Tuning an antibody Fv against a hydroxymyristoyl-ACP dehydratase

A helical arginine stood out at this site on hydroxymyristoyl-ACP dehydratase from Nitrospirota, because the third hypervariable loops of both antibody chains converged on it. Everything said here about binding comes from computed structures and outcomes, with nothing measured.

Target sequence: MNTIRREIAACMTDLTESNHVLTSHFTFPDDFVGFQGHFPARKILPGVCQIQCVRFMLERWSTRTVALKEIVGAKYFAPIVPSEQVTCTCKEVRDTSEIFVLKAVLTKGEQKISEIKLKVRFVENNAEQ

Starting antibody: VH: QVQLQESGPGLVKPSETLSLTCSVSGASISDYFWIWIRQPAGKGLEWIGRFLYRARAHYNPSLRSRVTMSVDTSKNQFSLKLTSVTAADTAVYYCARDLSGFIPLGLVGYWGQGTLVTVSS VL: DIQMTQSPATLSASVGDRVSITCRASQSNIIGPAWYQQKPGKAPKLLIYKADRLHSGVPSRFSGSGSGSEFTLTISSLQPDDFAIYYCQQVGVNSSTFGQGTKVEIK

This is the structural model for those sequences.
């Protein structure tokens, strides 16, 4: 379980924040674990990995664990293949211990890849062990 | 409690490979993100690289062509190799662990004692 | 890579003084930096992360502030134990850069 989440975190290249909007970039190498069996002839990143990218952005920004309460919606418009740099933008992010809803959009250049809407809560976790 | 200890030759000849090992106690090597940092005498800190077991290592771009990190889970150790060394590579080398075991915060929470490596003929 | 420039390089102060160290990033909108203290012959210790969050066990006289590209470490009343070198860290996702250090020494 933790191995794939840690592998996704290793594909994140940066993280910036402006006016409660988070932006990060991800690049998945050809040998990324999430491509195993998906699919032998054409490697495509599973949709659940995109949701994990959003979780790790929130965790890295907040220094807290994210409890995913609900996938309110997920729309997938285009595939992600190896070595493509994708941009993930999270809006309506809140620095709170209460449950909140955020919207994430993944793009490659101007091409929209997906829209994800999540209900989450931050759990105070050990940034400090 | 987590403890880290660097080991390896204190003297390395120019053009050869610097090799260091970090022995870890109080934590499993496979569960955390591991870091190498160095500090030349009288100078600041320089990040060398970060490693997670069974994941891609990430290196400081200025050192990337010369650096390799690896792990030996049976000995609970991780290692640094730096090739083609020069006098500029003389420094105290620290092994370290990310503060968080779950997400890579990039914060250096646990440090070894440091070991001086001198590059000299 | 994001460069971190600290100022001043050296700061002479007396016990009880309020001292401030500045760290400027070469890019704006970074996630807030960390600050470390290093005493001679010792490994650094984490003081502050995410610009203004105090690491466990660090005395409350230490504080951090700033946003965007300019950040400050402040010691409200300098103690004898605080004479050390201080580093800021741009906390990168895959790699980090440190400021060049600020030595706080006795006047």
């Amino acid at each position: 379980m933790n191995t794939i989440r840690r592998e996704i975190a290793a594909c994140m290249t940066d993280l910036t924040e402006s006016n409660h909007v988070l932006t990060s970039h991800f690049t998945f190498p050809d040998d990324f674990v999430g491509f195993q069996g998906h699919f032998p002839a054409r490697k495509i990143l599973p949709g659940v990995c995109q949701i994990q990218c959003v979780r790790f952005m929130l965790e890295r920004w907040s220094t807290r664990t994210v409890a995913l309460k609900e996938i309110v919606g997920a729309k997938y418009f285009a595939p992600i293949v190896p070595s493509e740099q994708v941009t993930c933008t999270c809006k309506e992010v809140r620095d709170t211990s209460e449950i909140f809803v955020l919207k994430a959009v993944l793009t490659k250049g101007e091409q929209k890849i997906s829209e994800i809407k999540l209900k989450v809560r931050f759990v105070e976790n050990n940034a400090e062990q | 409690q987590v403890q880290l200890q660097e080991s390896g030759p204190g003297l390395v000849k120019p053009s050869e490979t610097l090799s260091l090992t970090c022995s870890v106690s109080g934590a499993s090597i496979s569960d955390y993100f591991w870091i190498w940092i160095r500090q030349p005498a009288g100078k600041g800190l320089e990040w060398i690289g970060r490693f997670l077991y069974r994941a891609r290592a990430h290196y400081n771009p200025s050192l990337r062509s010369r650096v390799t990190m690896s792990v030996d889970t049976s000995k609970n150790q991780f290692s640094l190799k730096l090739t083609s060394v020069t006098a500029a590579d003389t420094a105290v080398y620290y092994c370290a662990r990310d503060l968080s075991g779950f997400i890579p915060l990039g914060l250096v929470g646990y440090w070894g004692q440091g070991t001086l490596v001198t590059v000299s003929s | 890579d994001i460069q971190m420039t600290q100022s001043p390089a050296t700061l002479s102060a007396s016990v009880g003084d309020r001292v401030s160290i500045t760290c400027r990033a070469s890019q704006s909108n970074i996630i807030g930096p960390a600050w470390y203290q290093q005493k001679p012959g010792k490994a650094p210790k984490l003081l502050i992360y995410k610009a203004d969050r105090l690491h466990s066990g660090v005395p409350s006289r230490f504080s951090g502030s700033g946003s965007g590209s300019e950040f400050t470490l402040t010691i409200s009343s300098l103690q004898p134990d605080d004479f050390a070198i201080y580093y800021c860290q741009q906390v990168g996702v895959n790699s980090s850069t440190f400021g060049q250090g600020t030595k706080v020494e006795i006047k």

Numbering runs sequentially along each chain. Antibody residues are marked heavy-chain or light-chain, and all others belong to the target.

That arginine was R60, which hydrogen-bonded to the backbone of heavy-chain P104 and L105 and light-chain V91 and G92. On another helix, R6 met the heavy-chain loops. Light-chain CDR-L1 lay along the strand from L15 to E17, while CDR-L2 faced W61 to T63. Each trial modified the current lead, initially this antibody, and was compared with it.

Trial 1 introduced heavy-chain L107E, and predicted affinity fell. The CDR-H3 leucine had made no steady contact, whereas glutamate formed a salt bridge with R60. However, heavy-chain D31 and G101 lost their backbone hydrogen bonds to R6, and heavy-chain I103 left F56. These losses may have outweighed the new charge pair, and the mutation was set aside.

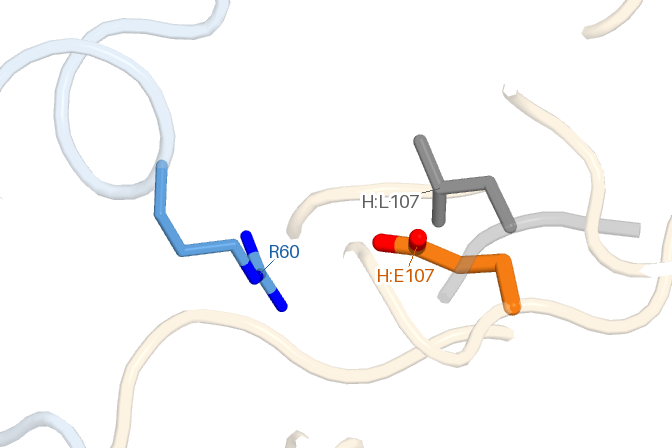
Heavy-chain L107E beside R60, with the old side chain in gray, the new one in orange and target residues in blue. In every panel, a dashed line is a polar contact in that particular model; the text follows the consensus of the predictions, so the two can differ.

Trial 2 paired heavy-chain I103S with light-chain V91A and was predicted to be tolerated, leaving the lead unchanged. The CDR-H3 isoleucine had rested against F56 and E59, and serine retained only F56. The light-chain alanine kept valine's backbone bond to R60, although heavy-chain P104 and light-chain G92 lost theirs. Smaller, uncharged side chains apparently sufficed at both positions.

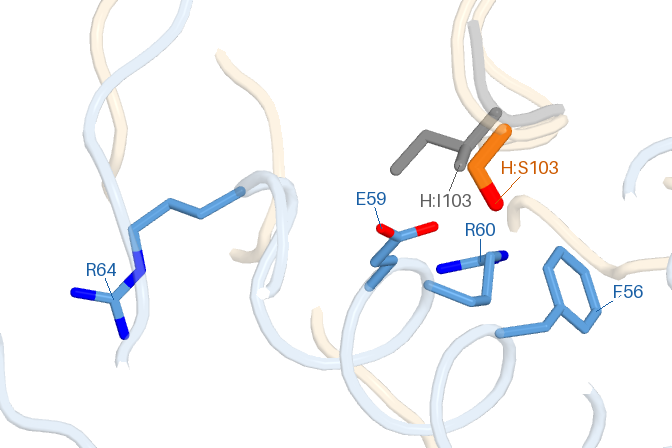
Heavy-chain I103S with F56, E59, R60 and R64.

In trial 3, heavy-chain Y32W and L99F together ranked worse. The CDR-H1 tyrosine had grazed R6, but tryptophan found no steady partner. In CDR-H3, phenylalanine only brushed A127 and E128, much as leucine had brushed E128. The added bulk gained little, though such faint contacts did not explain the decline.

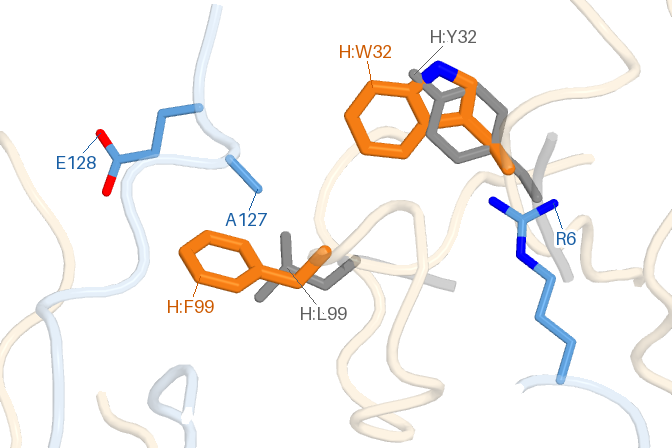
Heavy-chain Y32W and L99F with R6, A127 and E128.

Trial 4 tested light-chain I31V, and predicted affinity held level. Isoleucine had covered L15, T16 and E17, while the shorter valine touched L15 and W61. Light-chain K50 gained contact with S62, but heavy-chain S30 let go of R6 and heavy-chain H58 stopped packing against A10. Either branched hydrophobic residue seemed to suit this surface, and the lead kept isoleucine.

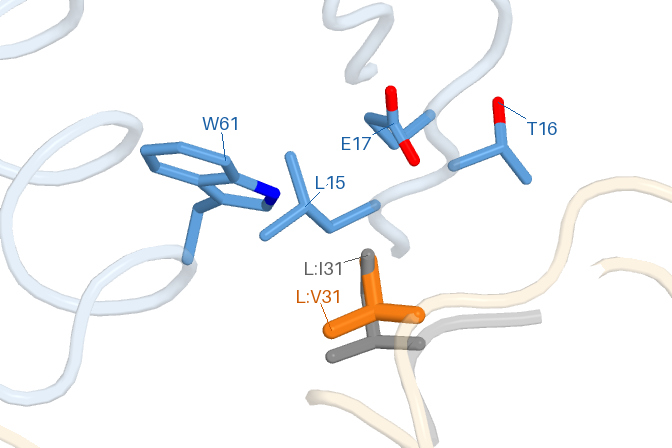
Light-chain I31V with L15, T16, E17 and W61.

Light-chain H55Q, in trial 5, ranked about the same and was not retained. Neither histidine nor glutamine at this CDR-L2 position held a steady target contact. Hydrogen bonds shifted elsewhere, with light-chain V93 gaining one to R60 and light-chain R53 losing one to T63, to no evident net effect.

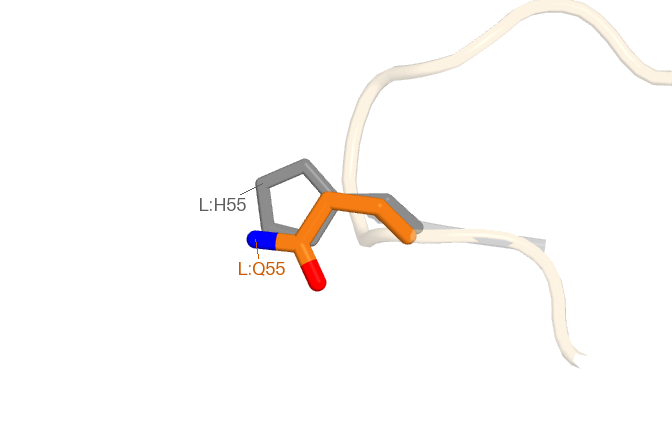
Light-chain H55Q, with the old binder laid onto the new pose and no target residue close enough to draw.

Trial 6 combined heavy-chain I103M and P104H, which proved inferior by the score. The antibody took up a different pose. Methionine lay against E17, H20, V21, L22 and W61 instead of F56 and E59. Proline had touched A9 and bonded to R60 through its backbone, whereas histidine merely skimmed H20. Removing a rigid proline may have reshaped the loop, but neither mutation was tested alone.

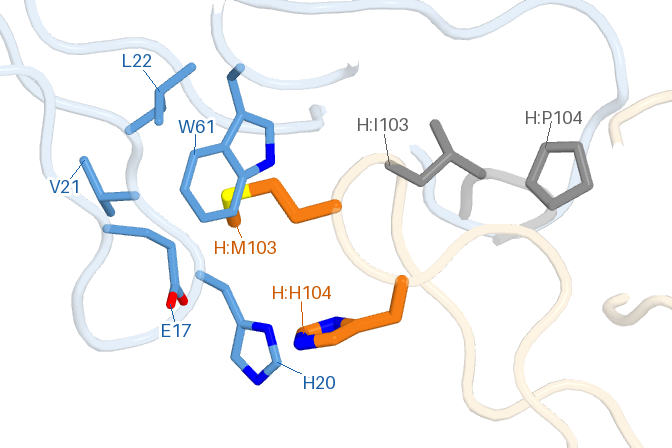
Heavy-chain I103M and P104H with E17, H20, V21, L22 and W61, the old binder laid onto the new pose.

With heavy-chain F102L in trial 7, predicted affinity rose. Phenylalanine had made only glancing contact with R6, E59 and T65, and leucine only with R6. Light-chain K50 now touched S62 and light-chain V93 bonded to R60, but both changes had also appeared in trial 5 without benefit. The contacts therefore left the gain unexplained, although a smaller side chain may have let CDR-H3 settle more easily. This variant became the current lead.

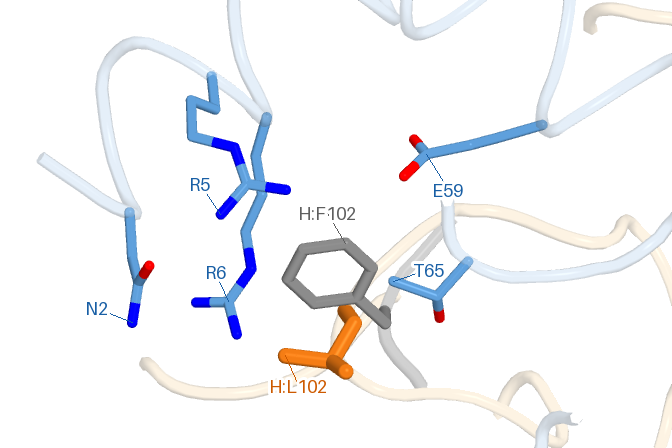
Heavy-chain F102L with N2, R5, R6, E59 and T65.

Trial 8 joined heavy-chain L105R to light-chain I30Y and ranked far worse. No reliable pose emerged. In the lead, the leucine had packed against T63 and bonded to R60 through its backbone, while the isoleucine nestled among L15, T16, E17 and W61. A positive charge near R60, or a large ring in the isoleucine's place, could each have been responsible.

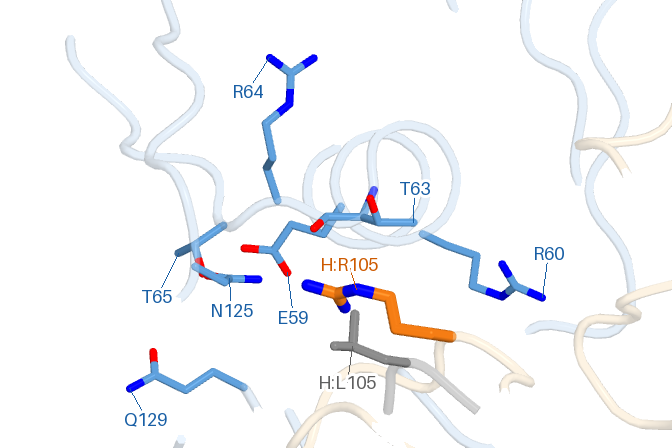
Heavy-chain L105R with E59, R60, T63, R64, T65, N125 and Q129.

The heavy-chain mutations R54P and I103D of trial 9 were predicted to be severely damaging. The arginine had scarcely reached E7 and the isoleucine had lain on F56 and E59, but the variant could not be placed with confidence. Aspartate may have been repelled by E59, or proline may have distorted CDR-H2.

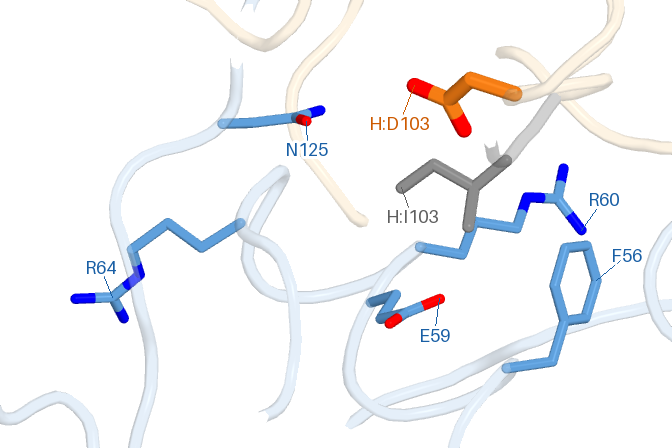
Heavy-chain I103D with F56, E59, R60, R64 and N125.

Trial 10 made the single mutation light-chain R53W, and predicted affinity fell sharply. Despite the like charge of nearby R64, the arginine had hydrogen-bonded to the backbone of S62 and T63. Tryptophan only grazed those residues, and light-chain I30 came away from L15 and T16. A rigid aromatic ring seemed poorly suited to this polar edge of the site.

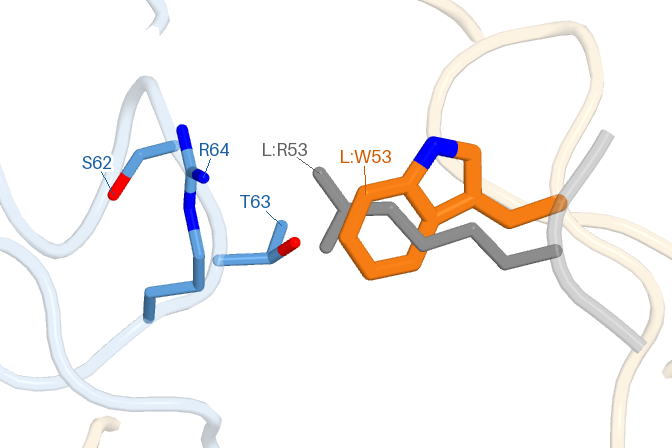
Light-chain R53W with S62, T63 and R64.

In trial 11, heavy-chain G106S with light-chain I30K was far inferior by the score. The glycine had only lightly touched R60, whereas the isoleucine had filled the patch between L15 and W61. The variant had no dependable pose. Burying a charged lysine in that patch was a plausible cause, though an effect of serine could not be excluded.

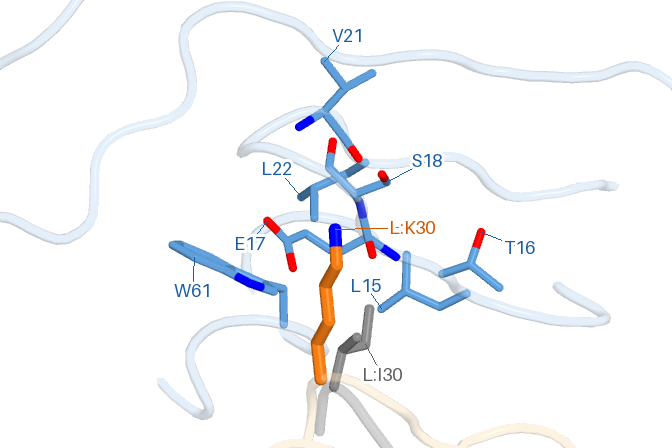
Light-chain I30K with L15, T16, E17, S18, V21, L22 and W61, the variant laid onto the earlier design's pose.

Trial 12 coupled light-chain I30K with light-chain N94W and ranked far worse. The CDR-L3 asparagine had hydrogen-bonded to the backbone of M12, but the variant's contacts could not be read because its placement was uncertain. Every replacement of light-chain I30 had now accompanied such a result, which suggested that its hydrophobic fit mattered, although it was never mutated alone.

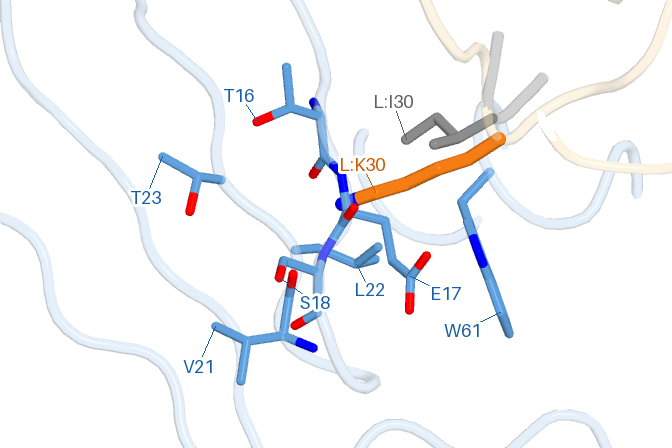
Light-chain I30K with T16, E17, S18, V21, L22, T23 and W61, the variant laid onto the earlier design's pose.

For heavy-chain L52T plus light-chain R53K, in trial 13, predicted affinity was essentially unchanged, and the lead stood. Threonine touched A10 where leucine had touched R6, and neighboring heavy-chain R54 gained a salt bridge with E7. Lysine kept none of the arginine's hydrogen bonds to S62 and T63. Unless the CDR-H2 gains compensated, those bonds were dispensable, and tryptophan's penalty in trial 10 owed more to bulk or lost charge.

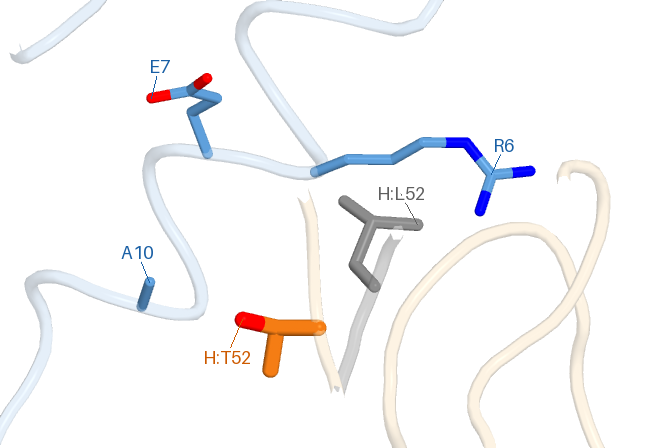
Heavy-chain L52T with R6, E7 and A10.

Trial 14 brought heavy-chain L107E together with light-chain H55R and was predicted to be advantageous. Where histidine had reached nothing, the longer, positive arginine formed a salt bridge with E128 in the target's C-terminal tail. Heavy-chain S100 also bonded to the backbone of A127 and Q129, though some heavy-chain contacts with R6 were lost. The glutamate made no steady contact, replacing a leucine that had brushed T63. Since it had ranked worse alone in the starting antibody, engagement of the tail was an attractive explanation, but the arginine was never tested separately. Both mutations entered the current lead.

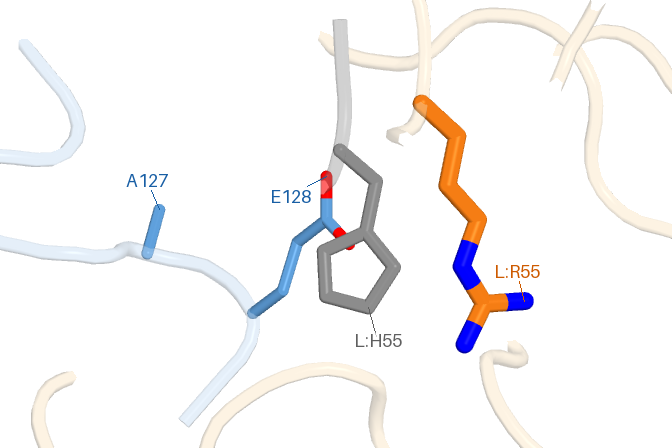
Light-chain H55R with A127 and E128.

Light-chain K50W, the mutation in trial 15, lowered predicted affinity. Lysine had packed against W61 and T63 and donated a hydrogen bond to the backbone of W61. Tryptophan kept the packing and added R60, but lost the bond. A flexible amine probably served this helix end better than extra aromatic surface did.

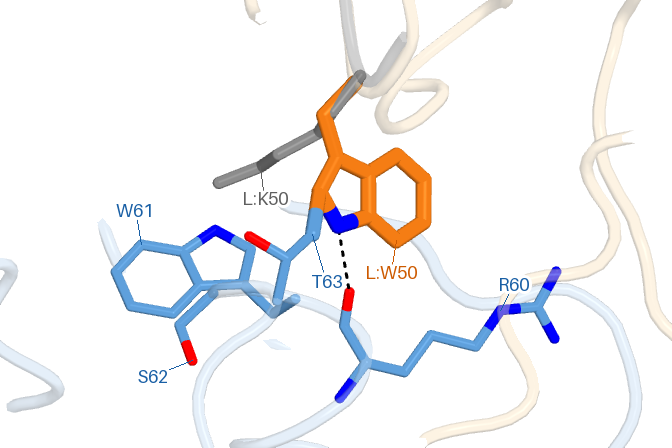
Light-chain K50W with R60, W61, S62 and T63.

Trial 16 introduced heavy-chain I103E, which was predicted to be highly damaging. Isoleucine had by then lain against E59, T63, R64 and T65, and with glutamate no credible pose remained. Serine had been tolerated here in trial 2, while aspartate had accompanied a similar loss of pose in trial 9. The likely problem was thus a negative charge pressed close to E59.

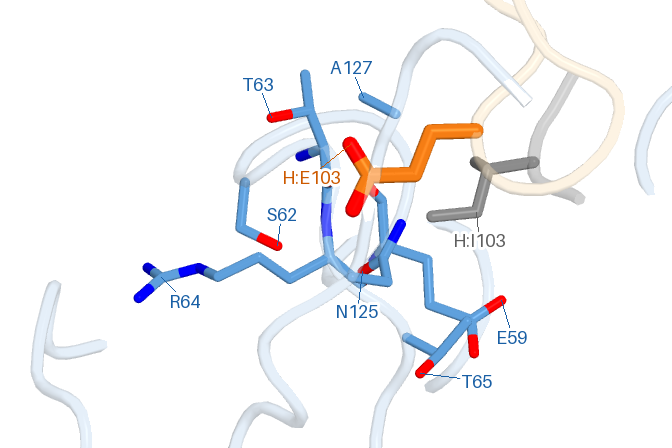
Heavy-chain I103E with E59, S62, T63, R64, T65, N125 and A127, the variant laid onto the earlier design's pose.

In trial 17, heavy-chain A55G with G106I was superior by the score and became the current lead. The first mutation removed a faint CDR-H2 contact with E7, and the second added a faint CDR-H3 contact with R60. Heavy-chain F33 regained R6, and heavy-chain L52 moved onto A10 while bonding to R6 through its backbone, though heavy-chain D31 lost its bond to R6. The benefit may have come from repositioned loops and could not be assigned to either mutation.

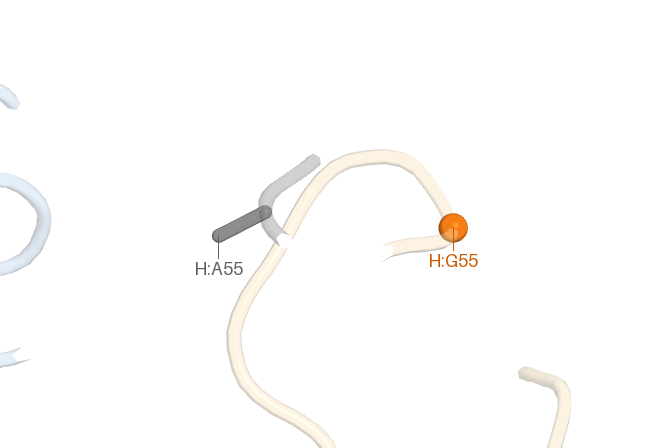
Heavy-chain A55G, with the old binder laid onto the new pose and no target residue close enough to draw.

This design was the best overall. It carried heavy-chain A55G, F102L, G106I and L107E and light-chain H55R, and ranked far better than the starting antibody. In its confidently predicted interface, heavy-chain E107 formed a salt bridge with R60.

Final antibody: VH: QVQLQESGPGLVKPSETLSLTCSVSGASISDYFWIWIRQPAGKGLEWIGRFLYRGRAHYNPSLRSRVTMSVDTSKNQFSLKLTSVTAADTAVYYCARDLSGLIPLIEVGYWGQGTLVTVSS VL: DIQMTQSPATLSASVGDRVSITCRASQSNIIGPAWYQQKPGKAPKLLIYKADRLRSGVPSRFSGSGSGSEFTLTISSLQPDDFAIYYCQQVGVNSSTFGQGTKVEIK

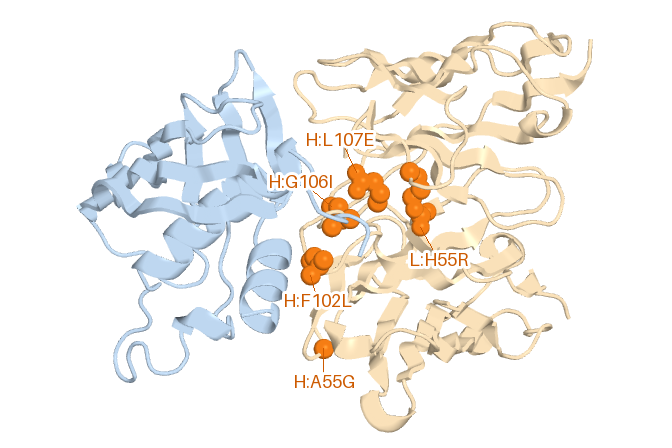
The final complex, with the target in pale blue, the binder in pale orange and side chains that differ from the start as orange spheres.

Taken together, the predictions favored an uncharged CDR-H3 tip, with heavy-chain I103, P104 and L105 spread over F56, E59, R60 and T63, preceded by leucine rather than phenylalanine at heavy-chain 102. They favored branched hydrophobic residues at light-chain 30 and 31 against the L15 strand and W61, and flexible, positive side chains at light-chain 50 and 53 beside W61 to T63. Heavy-chain F33 and nearby backbone groups held R6. In the best model, charges were paired around this core: light-chain R55 with E128, heavy-chain R54 with E7, heavy-chain R56 with the target's D31, and heavy-chain E107 with R60, although that last pairing had not helped alone.

The predictions most clearly disfavored an acid at heavy-chain 103 and tryptophan at light-chain 50 or 53. On the weaker evidence of paired mutations, they also argued against lysine or tyrosine at light-chain 30, arginine at heavy-chain 105 and histidine in place of heavy-chain P104.